The target is an ArsR family transcriptional regulator from Agreia sp. VKM Ac-1783, possibly just one domain of it.

Target sequence: MNDEIDRIFHALADATRRDIVRRAITDGHSVTSLAEHYDMSFAAVQKHVQVLERALLVTKERRGREQLVRGRVDTIGRAATLLQAYEQIWAQRALHIDEILAEDTPKEQS

Starting minibinder sequence: PPLFSFSGGYRRLFREILRFLYEVLAEARYQVGDGDPEEAAELDRNLERLERWLAAEEAAEAAQ

Predicted structure:
């Protein structure tokens, strides 16, 4: 669970990778086609796609002689569920830590 | 520790990612339309959960 959540969070922490996913949901795109939208090298875009693929957020599908990058809606849905649950757990932890720190913190008169 | 720093930049980034996921799932839902009832139902469930989260975030921000 933590490895999956960490991969997804890392993959989506980058704004370019989020933009790639958005484009890949509407249509399949070759890496060449994706690279036309960004001011970076083909190799740099290819690395972004590899990070997304490892997180299972996209797949590569062969269409004729091309490989098209396409978003995985099932993984994106699961990512939303996992990250919401993770945020909820984190919020509970932060409140508990705040309570402990308030107990140990010197206070003004009250 | 990195876990306790989640409230700063990581919390804002976390919200950005969840909002992004909502936008993408909404686009996917639009593209499904009438085509696949099972996929549409799954997307609707995900969107409803995210919509509740976004409403709660907006309310919390307004209270600040």
């Amino acid at each position: 669970m933590n490895d999956e959540i960490d991969r997804i969070f890392h993959a989506l922490a980058d704004a370019t990778r989020r933009d790639i996913v958005r484009r890949a949901i509407t249509d399949g795109h070759s890496v060449t086609s994706l690279a036309e939208h960004y001011d970076m090298s083909f190799a740099a875009v290819q690395k972004h796609v590899q990070v997304l693929e490892r997180a299972l957020l996209v797949t590569k599908e062969r269409r004729g002689r091309e490989q098209l990058v396409r978003g995985r809606v099932d993984t994106i849905g699961r990512a939303a569920t996992l990250l919401q649950a993770y945020e909820q757990i984190w919020a509970q932890r932060a409140l508990h830590i705040d309570e402990i720190l308030a107990e140990d913190t010197p206070k003004e008169q009250s | 520790p990195p876990l306790f720093s989640f409230s700063g930049g990581y919390r804002r980034l976390f919200r950005e990612i969840l909002r992004f996921l909502y936008e993408v799932l909404a686009e996917a839902r639009y593209q499904v339309g009438d085509g696949d009832p099972e996929e549409a139902a799954e997307l609707d469930r995900n969107l409803e959960r995210l919509e509740r989260w976004l409403a709660a975030e907006e309310a919390a921000e307004a209270a600040q």

All structures and binding changes here are computed predictions, not measurements.

Problem: What does E16K+R49T do to the starting binder?

Solution: Predicted binding is improved. In binder helix 1, K16 gives up the salt bridge to target R18. In helix 2, T49 trades arginine's hydrogen bonds with target T81 and Q84 for packing against target L83 and Q84. The binder shifts, and its N46 gains a hydrogen bond to the target G77 backbone. Compact threonine may allow a closer fit, though neither mutation is tested alone. This variant becomes the parent, the running best on which new variants are built.

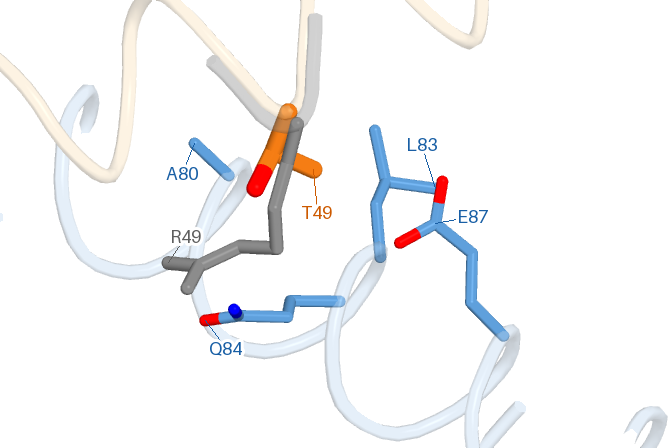
R49T near target L83 and Q84, with the old side chain gray (overlaid on the new pose), the new one orange and target residues blue. Throughout, dashed lines are the polar contacts of just the one model drawn; a bond that most other predictions lack is treated as absent in the text.

Problem: How does F14M+F20K+L25K compare with the parent?

Solution: It is a far poorer predicted binder, with no reliable pose. In the parent's helix 1, F14 rests on target F9, F20 on target L12, R18, V21 and R22, and L25 on target I76 and G77. The lysines probably bring charge where hydrophobic packing is needed.

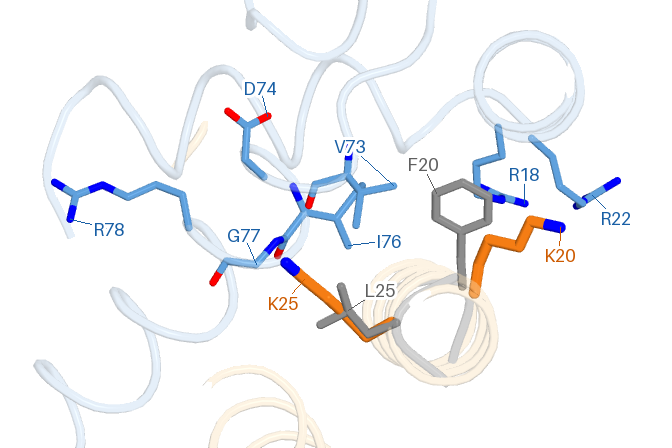
F20K+L25K on the parent's pose, near target R18, R22, I76 and G77.

Problem: What follows from F4I+L21A+N46Q?

Solution: Predicted binding is sharply reduced. Binder loop residue 4 leaves target M1 and Y86. In helix 1, alanine only grazes the patch around target I76 that leucine covered. Q46, one carbon longer than asparagine, loses the hydrogen bonds to target G77 and T81, suggesting that reach matters there.

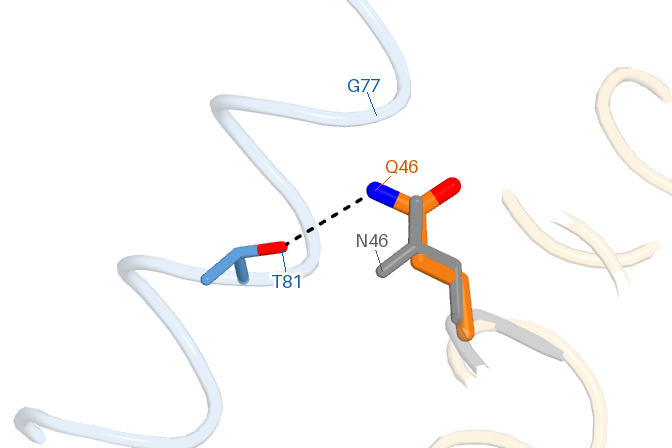
N46Q beside target G77 and T81.

Problem: What about F4Y+F20R?

Solution: The pair is predicted to be severely damaging, and no dependable pose emerges. Y4 merely adds a hydroxyl to the ring that met target M1 and Y86. R20 is the likelier cause, replacing a well-packed ring with a positive charge beside target R18 and R22.

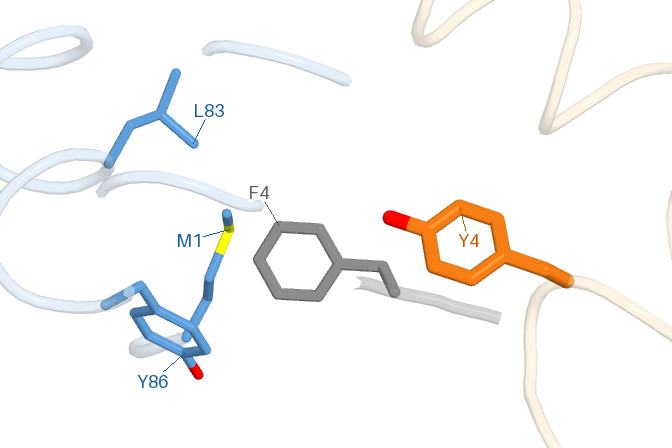
F4Y on the parent's pose, near target M1, L83 and Y86.

Problem: How does L25Y+N46T fare?

Solution: It is predicted to diminish binding greatly, leaving the pose uncertain. Both parent residues touch target G77, one from each binder helix. Tyrosine may be too bulky there, and threonine too short to reproduce asparagine's hydrogen bonds.

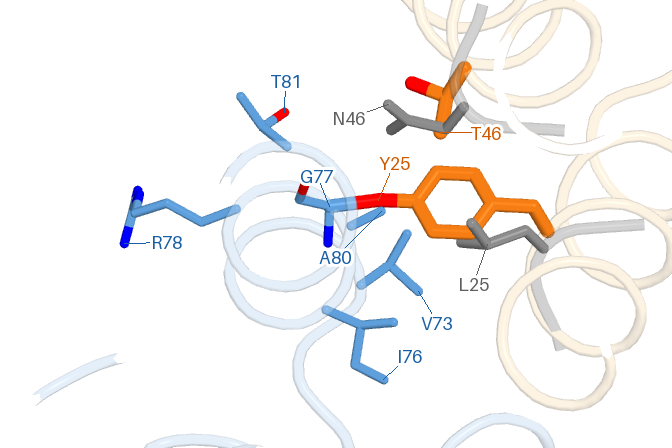
L25Y+N46T around target I76, G77 and T81.

Problem: What happens with L25Y+A28M+R52I?

Solution: This is a much poorer predicted binder. Y25 hydrogen-bonds to the target G77 backbone, and M28, further along helix 1, reaches target I25 and V73. However, binder N46 loses its hold on target G77, and I52 in helix 2 cannot keep the salt bridge to target E87. The new contacts apparently fail to compensate.

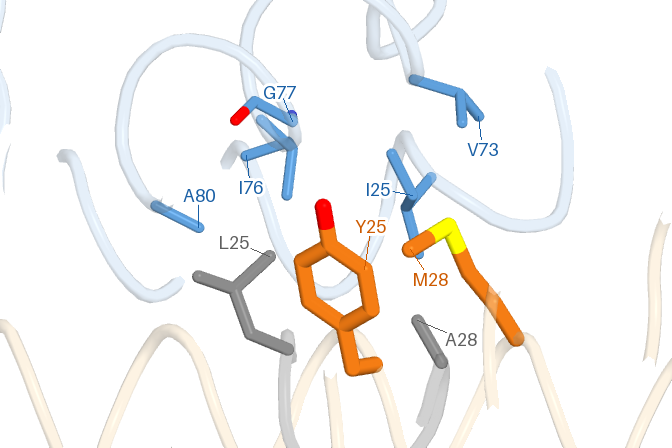
L25Y+A28M near target I25, V73, I76 and G77.

Problem: What is the effect of L13S+I17L+N46R?

Solution: Predicted binding is reduced. In helix 1, small, polar S13 loses target A13, while L17 keeps target F9 and L12 but swaps target A13 for L83. R46 retains the hydrogen bonds to target G77 and T81 but not the packing on A80. Lost nonpolar contact may explain the decline.

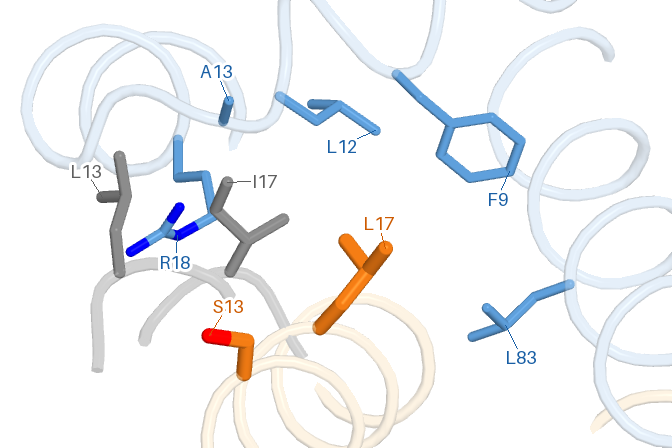
L13S+I17L near target F9, L12, A13 and L83.

Problem: How does K16A+L25M perform?

Solution: It is predicted to be very harmful. Locally, little changes: A16 brushes target R18 as lysine did, and M25 still meets target I76 and G77. But the binder shifts and its N46 loses the hydrogen bonds to target G77 and T81, a plausible indirect cost.

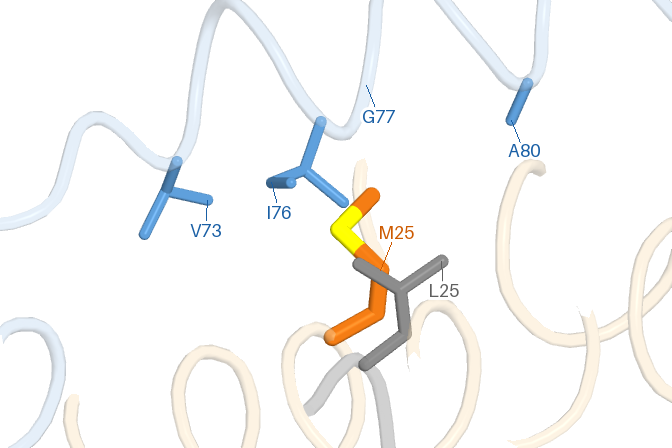
L25M beside target I76 and G77.

Problem: What does K16E+L21E+T49Q do?

Solution: Predicted binding is greatly reduced. E16 restores the salt bridge to target R18, but Q49 loses the packing on target L83 and scarcely meets Q84. E21 loses target I76 and sits against A79 and A80. Despite a hydrogen bond to the target A80 backbone, placing a carboxylate in this nonpolar patch is probably costly.

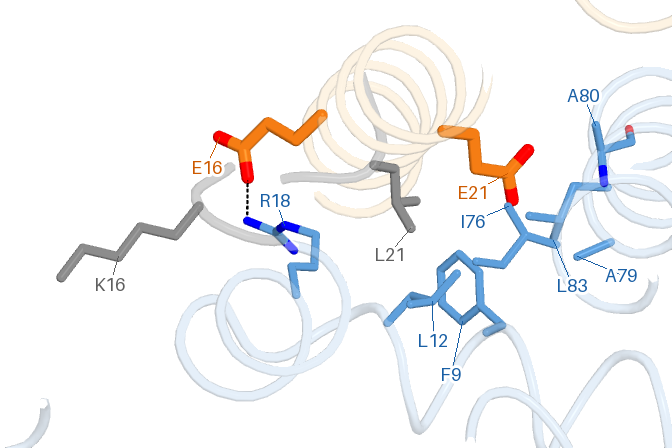
K16E+L21E near target R18, I76, A79 and A80.

Problem: How does L3T+L13Q+F20A compare?

Solution: The set is predicted to be highly damaging. T3 loses only faint loop contacts, and Q13 adds a hydrogen bond to the target A13 backbone. A20 keeps target R18 but cannot reach L12, V21 or R22, so removing the ring looks like the main cost.

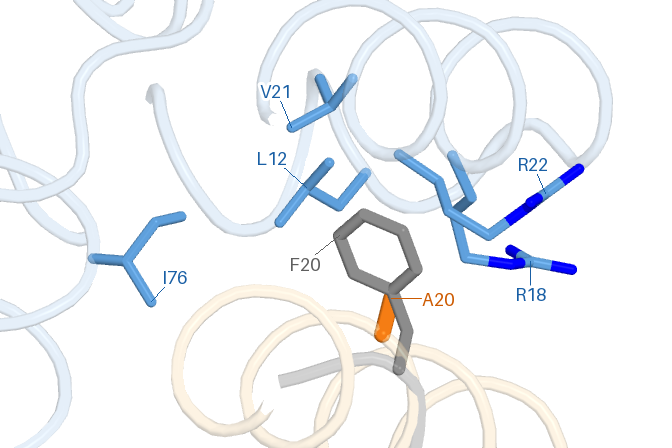
F20A facing target L12, R18, V21 and R22.

Problem: What comes of L3E+F14L+R52K?

Solution: It is a poorer predicted binder. E3 lies off the target, L14 leaves target F9, and K52, though still positive, loses the salt bridge to target E87. Binder N46 also loses its bond to the target G77 backbone. These losses cannot be ranked from this variant.

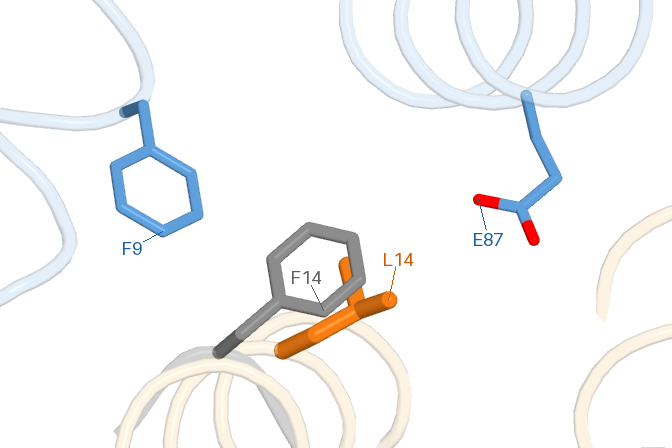
F14L with target F9 and E87.

Problem: What about L13N+L25A+R52K?

Solution: These mutations are predicted to diminish binding steeply. N13, A25 and K52 keep only glancing contact with target A13, I76 and E87, respectively, and binder N46 loses its hydrogen bonds. Alanine is probably too small to cover target I76 and G77.

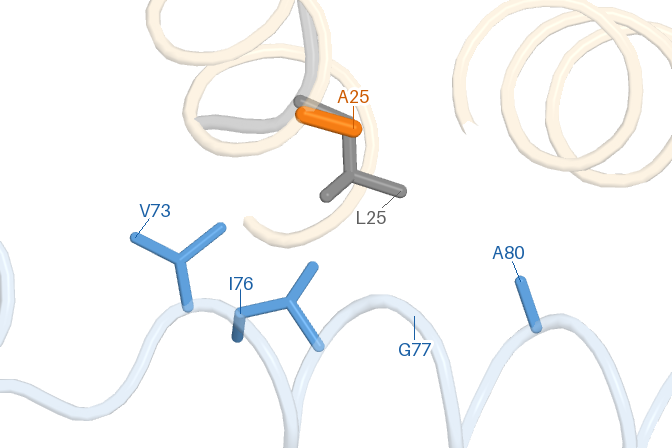
L25A near target I76 and G77.

Problem: How does K16R+L50I fare?

Solution: Predicted binding is much reduced. R16 presses a like charge against target R18. In helix 2, I50 still packs on target A80, but the pose moves, parting binder F20 from target L12 and binder L21 from target I76. Repulsion or isoleucine's branching near the backbone could be responsible.

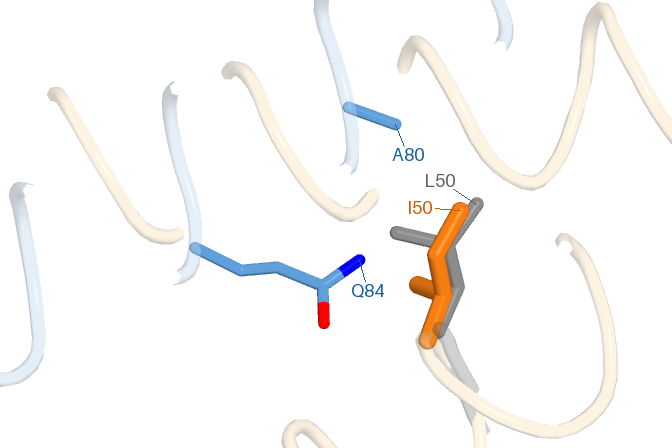
L50I beside target A80 and Q84.

Problem: What is the result of I17M+L25I+W53F?

Solution: It is predicted to be strongly harmful. M17 loses target A13, and binder I25 loses target G77. In helix 2, F53 still packs on target L83 and E87 but lacks the ring NH with which tryptophan hydrogen-bonds to E87. Shape and bonding ability seem to matter beyond hydrophobicity.

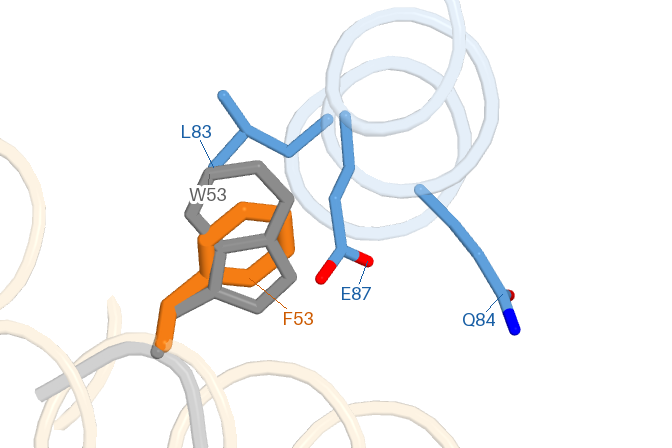
W53F near target L83, Q84 and E87.

Problem: What does K16W+T49Y do?

Solution: It yields a far poorer predicted binder. W16 packs on target R18, while Y49 keeps target Q84 but loses L83. The large rings may displace the binder, which loses contacts at target F9, A13 and G77.

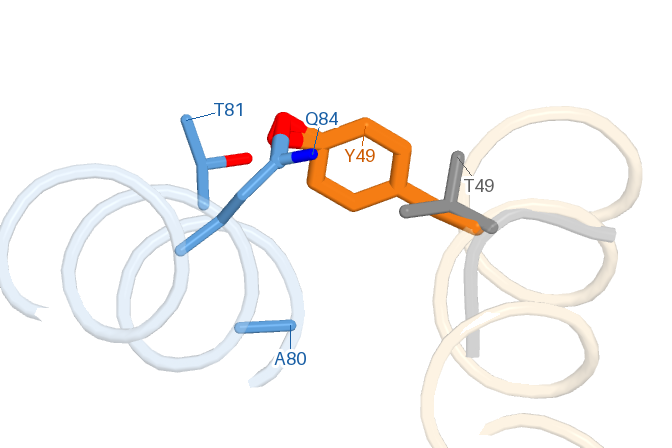
T49Y near target A80, T81 and Q84.

Problem: How does K16E+L21M+V24I compare?

Solution: It is predicted to boost binding. E16 regains the salt bridge to target R18. Flexible M21 keeps target I76 and A79 and adds F9 and A80. In the same helix, I24 extends valine's contact with target I76 to R22, I25 and V73. Fuller nonpolar packing and a matched charge plausibly both contribute. This variant becomes the parent.

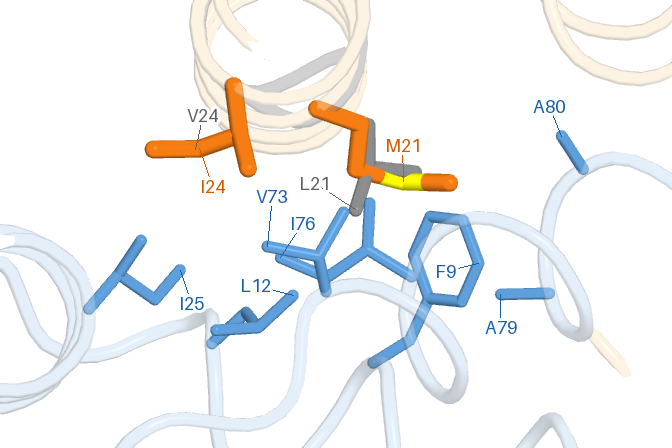
L21M+V24I among target F9, I25, V73, I76, A79 and A80.

Problem: What follows from L3P+M21L+I24L?

Solution: Predicted binding is reduced. P3 drops the loop's contact with target Y86, L21 meets target L12 instead of F9, and L24 loses target I25 and V73. The binder shifts and its N46 leaves target G77. Leucine matches isoleucine in size, so shape may matter at position 24.

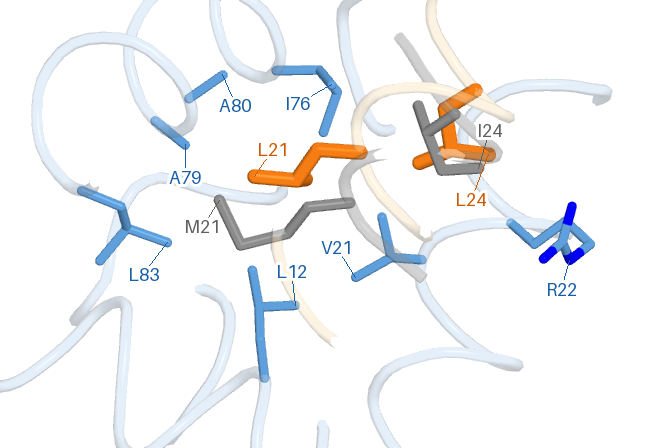
M21L+I24L near target L12, R22, I76 and A80.

Problem: What happens with F14L+A28E+L54I?

Solution: The set is predicted to be tolerated, with about the same binding, and the parent stays. L14 keeps target F9 this time, so an aromatic ring seems unnecessary here. E28 packs on target V73, which alanine only brushed, and position 54 in helix 2 has no lasting target contact either way.

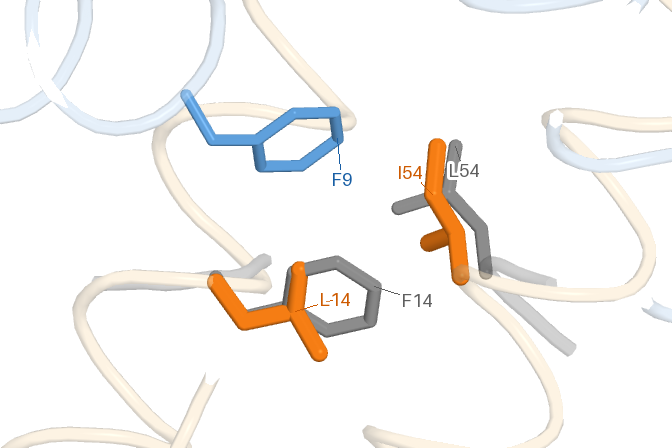
F14L+L54I with target F9.

Problem: How does E23D+A28E+E39Y perform?

Solution: Predicted binding is essentially unchanged, and the parent is kept. The shorter D23 in helix 1 loses the salt bridge to target R22, E28 again meets target V73, and Y39 in helix 2 only skims it. The bridge may be dispensable, or its loss offset.

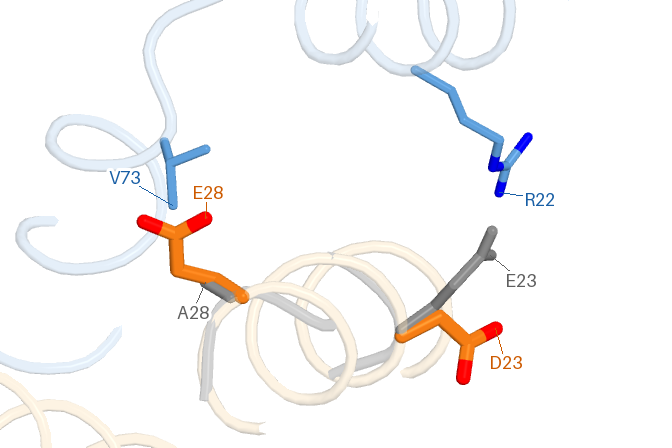
E23D+A28E near target R22 and V73.

The best design overall is the K16E+L21M+V24I variant, which has a confidently predicted interface. With position 16 back to glutamate, it differs from the start by L21M+V24I+R49T.

Final sequence: PPLFSFSGGYRRLFREILRFMYEILAEARYQVGDGDPEEAAELDRNLETLERWLAAEEAAEAAQ

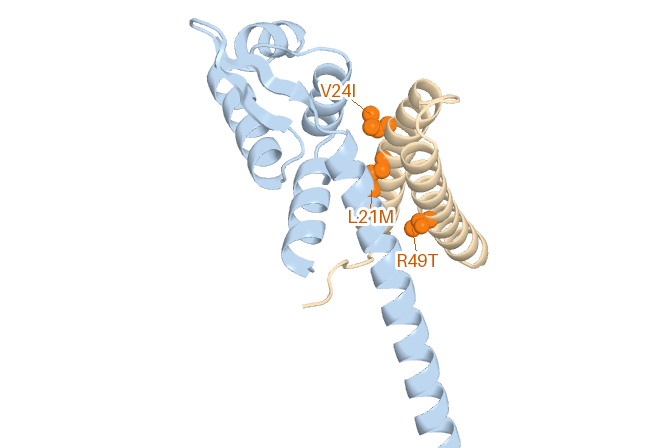
The final complex, with the target pale blue, the binder pale orange and side chains that differ from the start as orange spheres.

Since mutations always come in groups, preferences at single positions are inferences. The predictions favor a well-fitted hydrophobic face on binder helix 1: I17 on target F9, L12 and A13; aromatic F20 on target L12, R18, V21 and R22; flexible M21 reaching target F9, I76, A79 and A80; branched I24 against target I25, V73 and I76; and L25 over target I76 and G77.

On binder helix 2, they favor N46 hydrogen-bonding to target G77 and T81, compact T49 against target L83 and Q84, L50 on target A80, and R52 and W53 as polar partners for target E87. Binder E16 complements target R18, although lysine also appears there in an improved variant. Binder positions 23, 28, 39 and 54 allow some variation, and position 14 can take leucine.

The predictions argue against charge or alanine at binder positions 20, 21 and 25, and against bulky residues at 49. Every variant replacing binder L25 or N46 is a poorer predicted binder, as are many that shift N46 away from target G77, so that close fit appears worth preserving.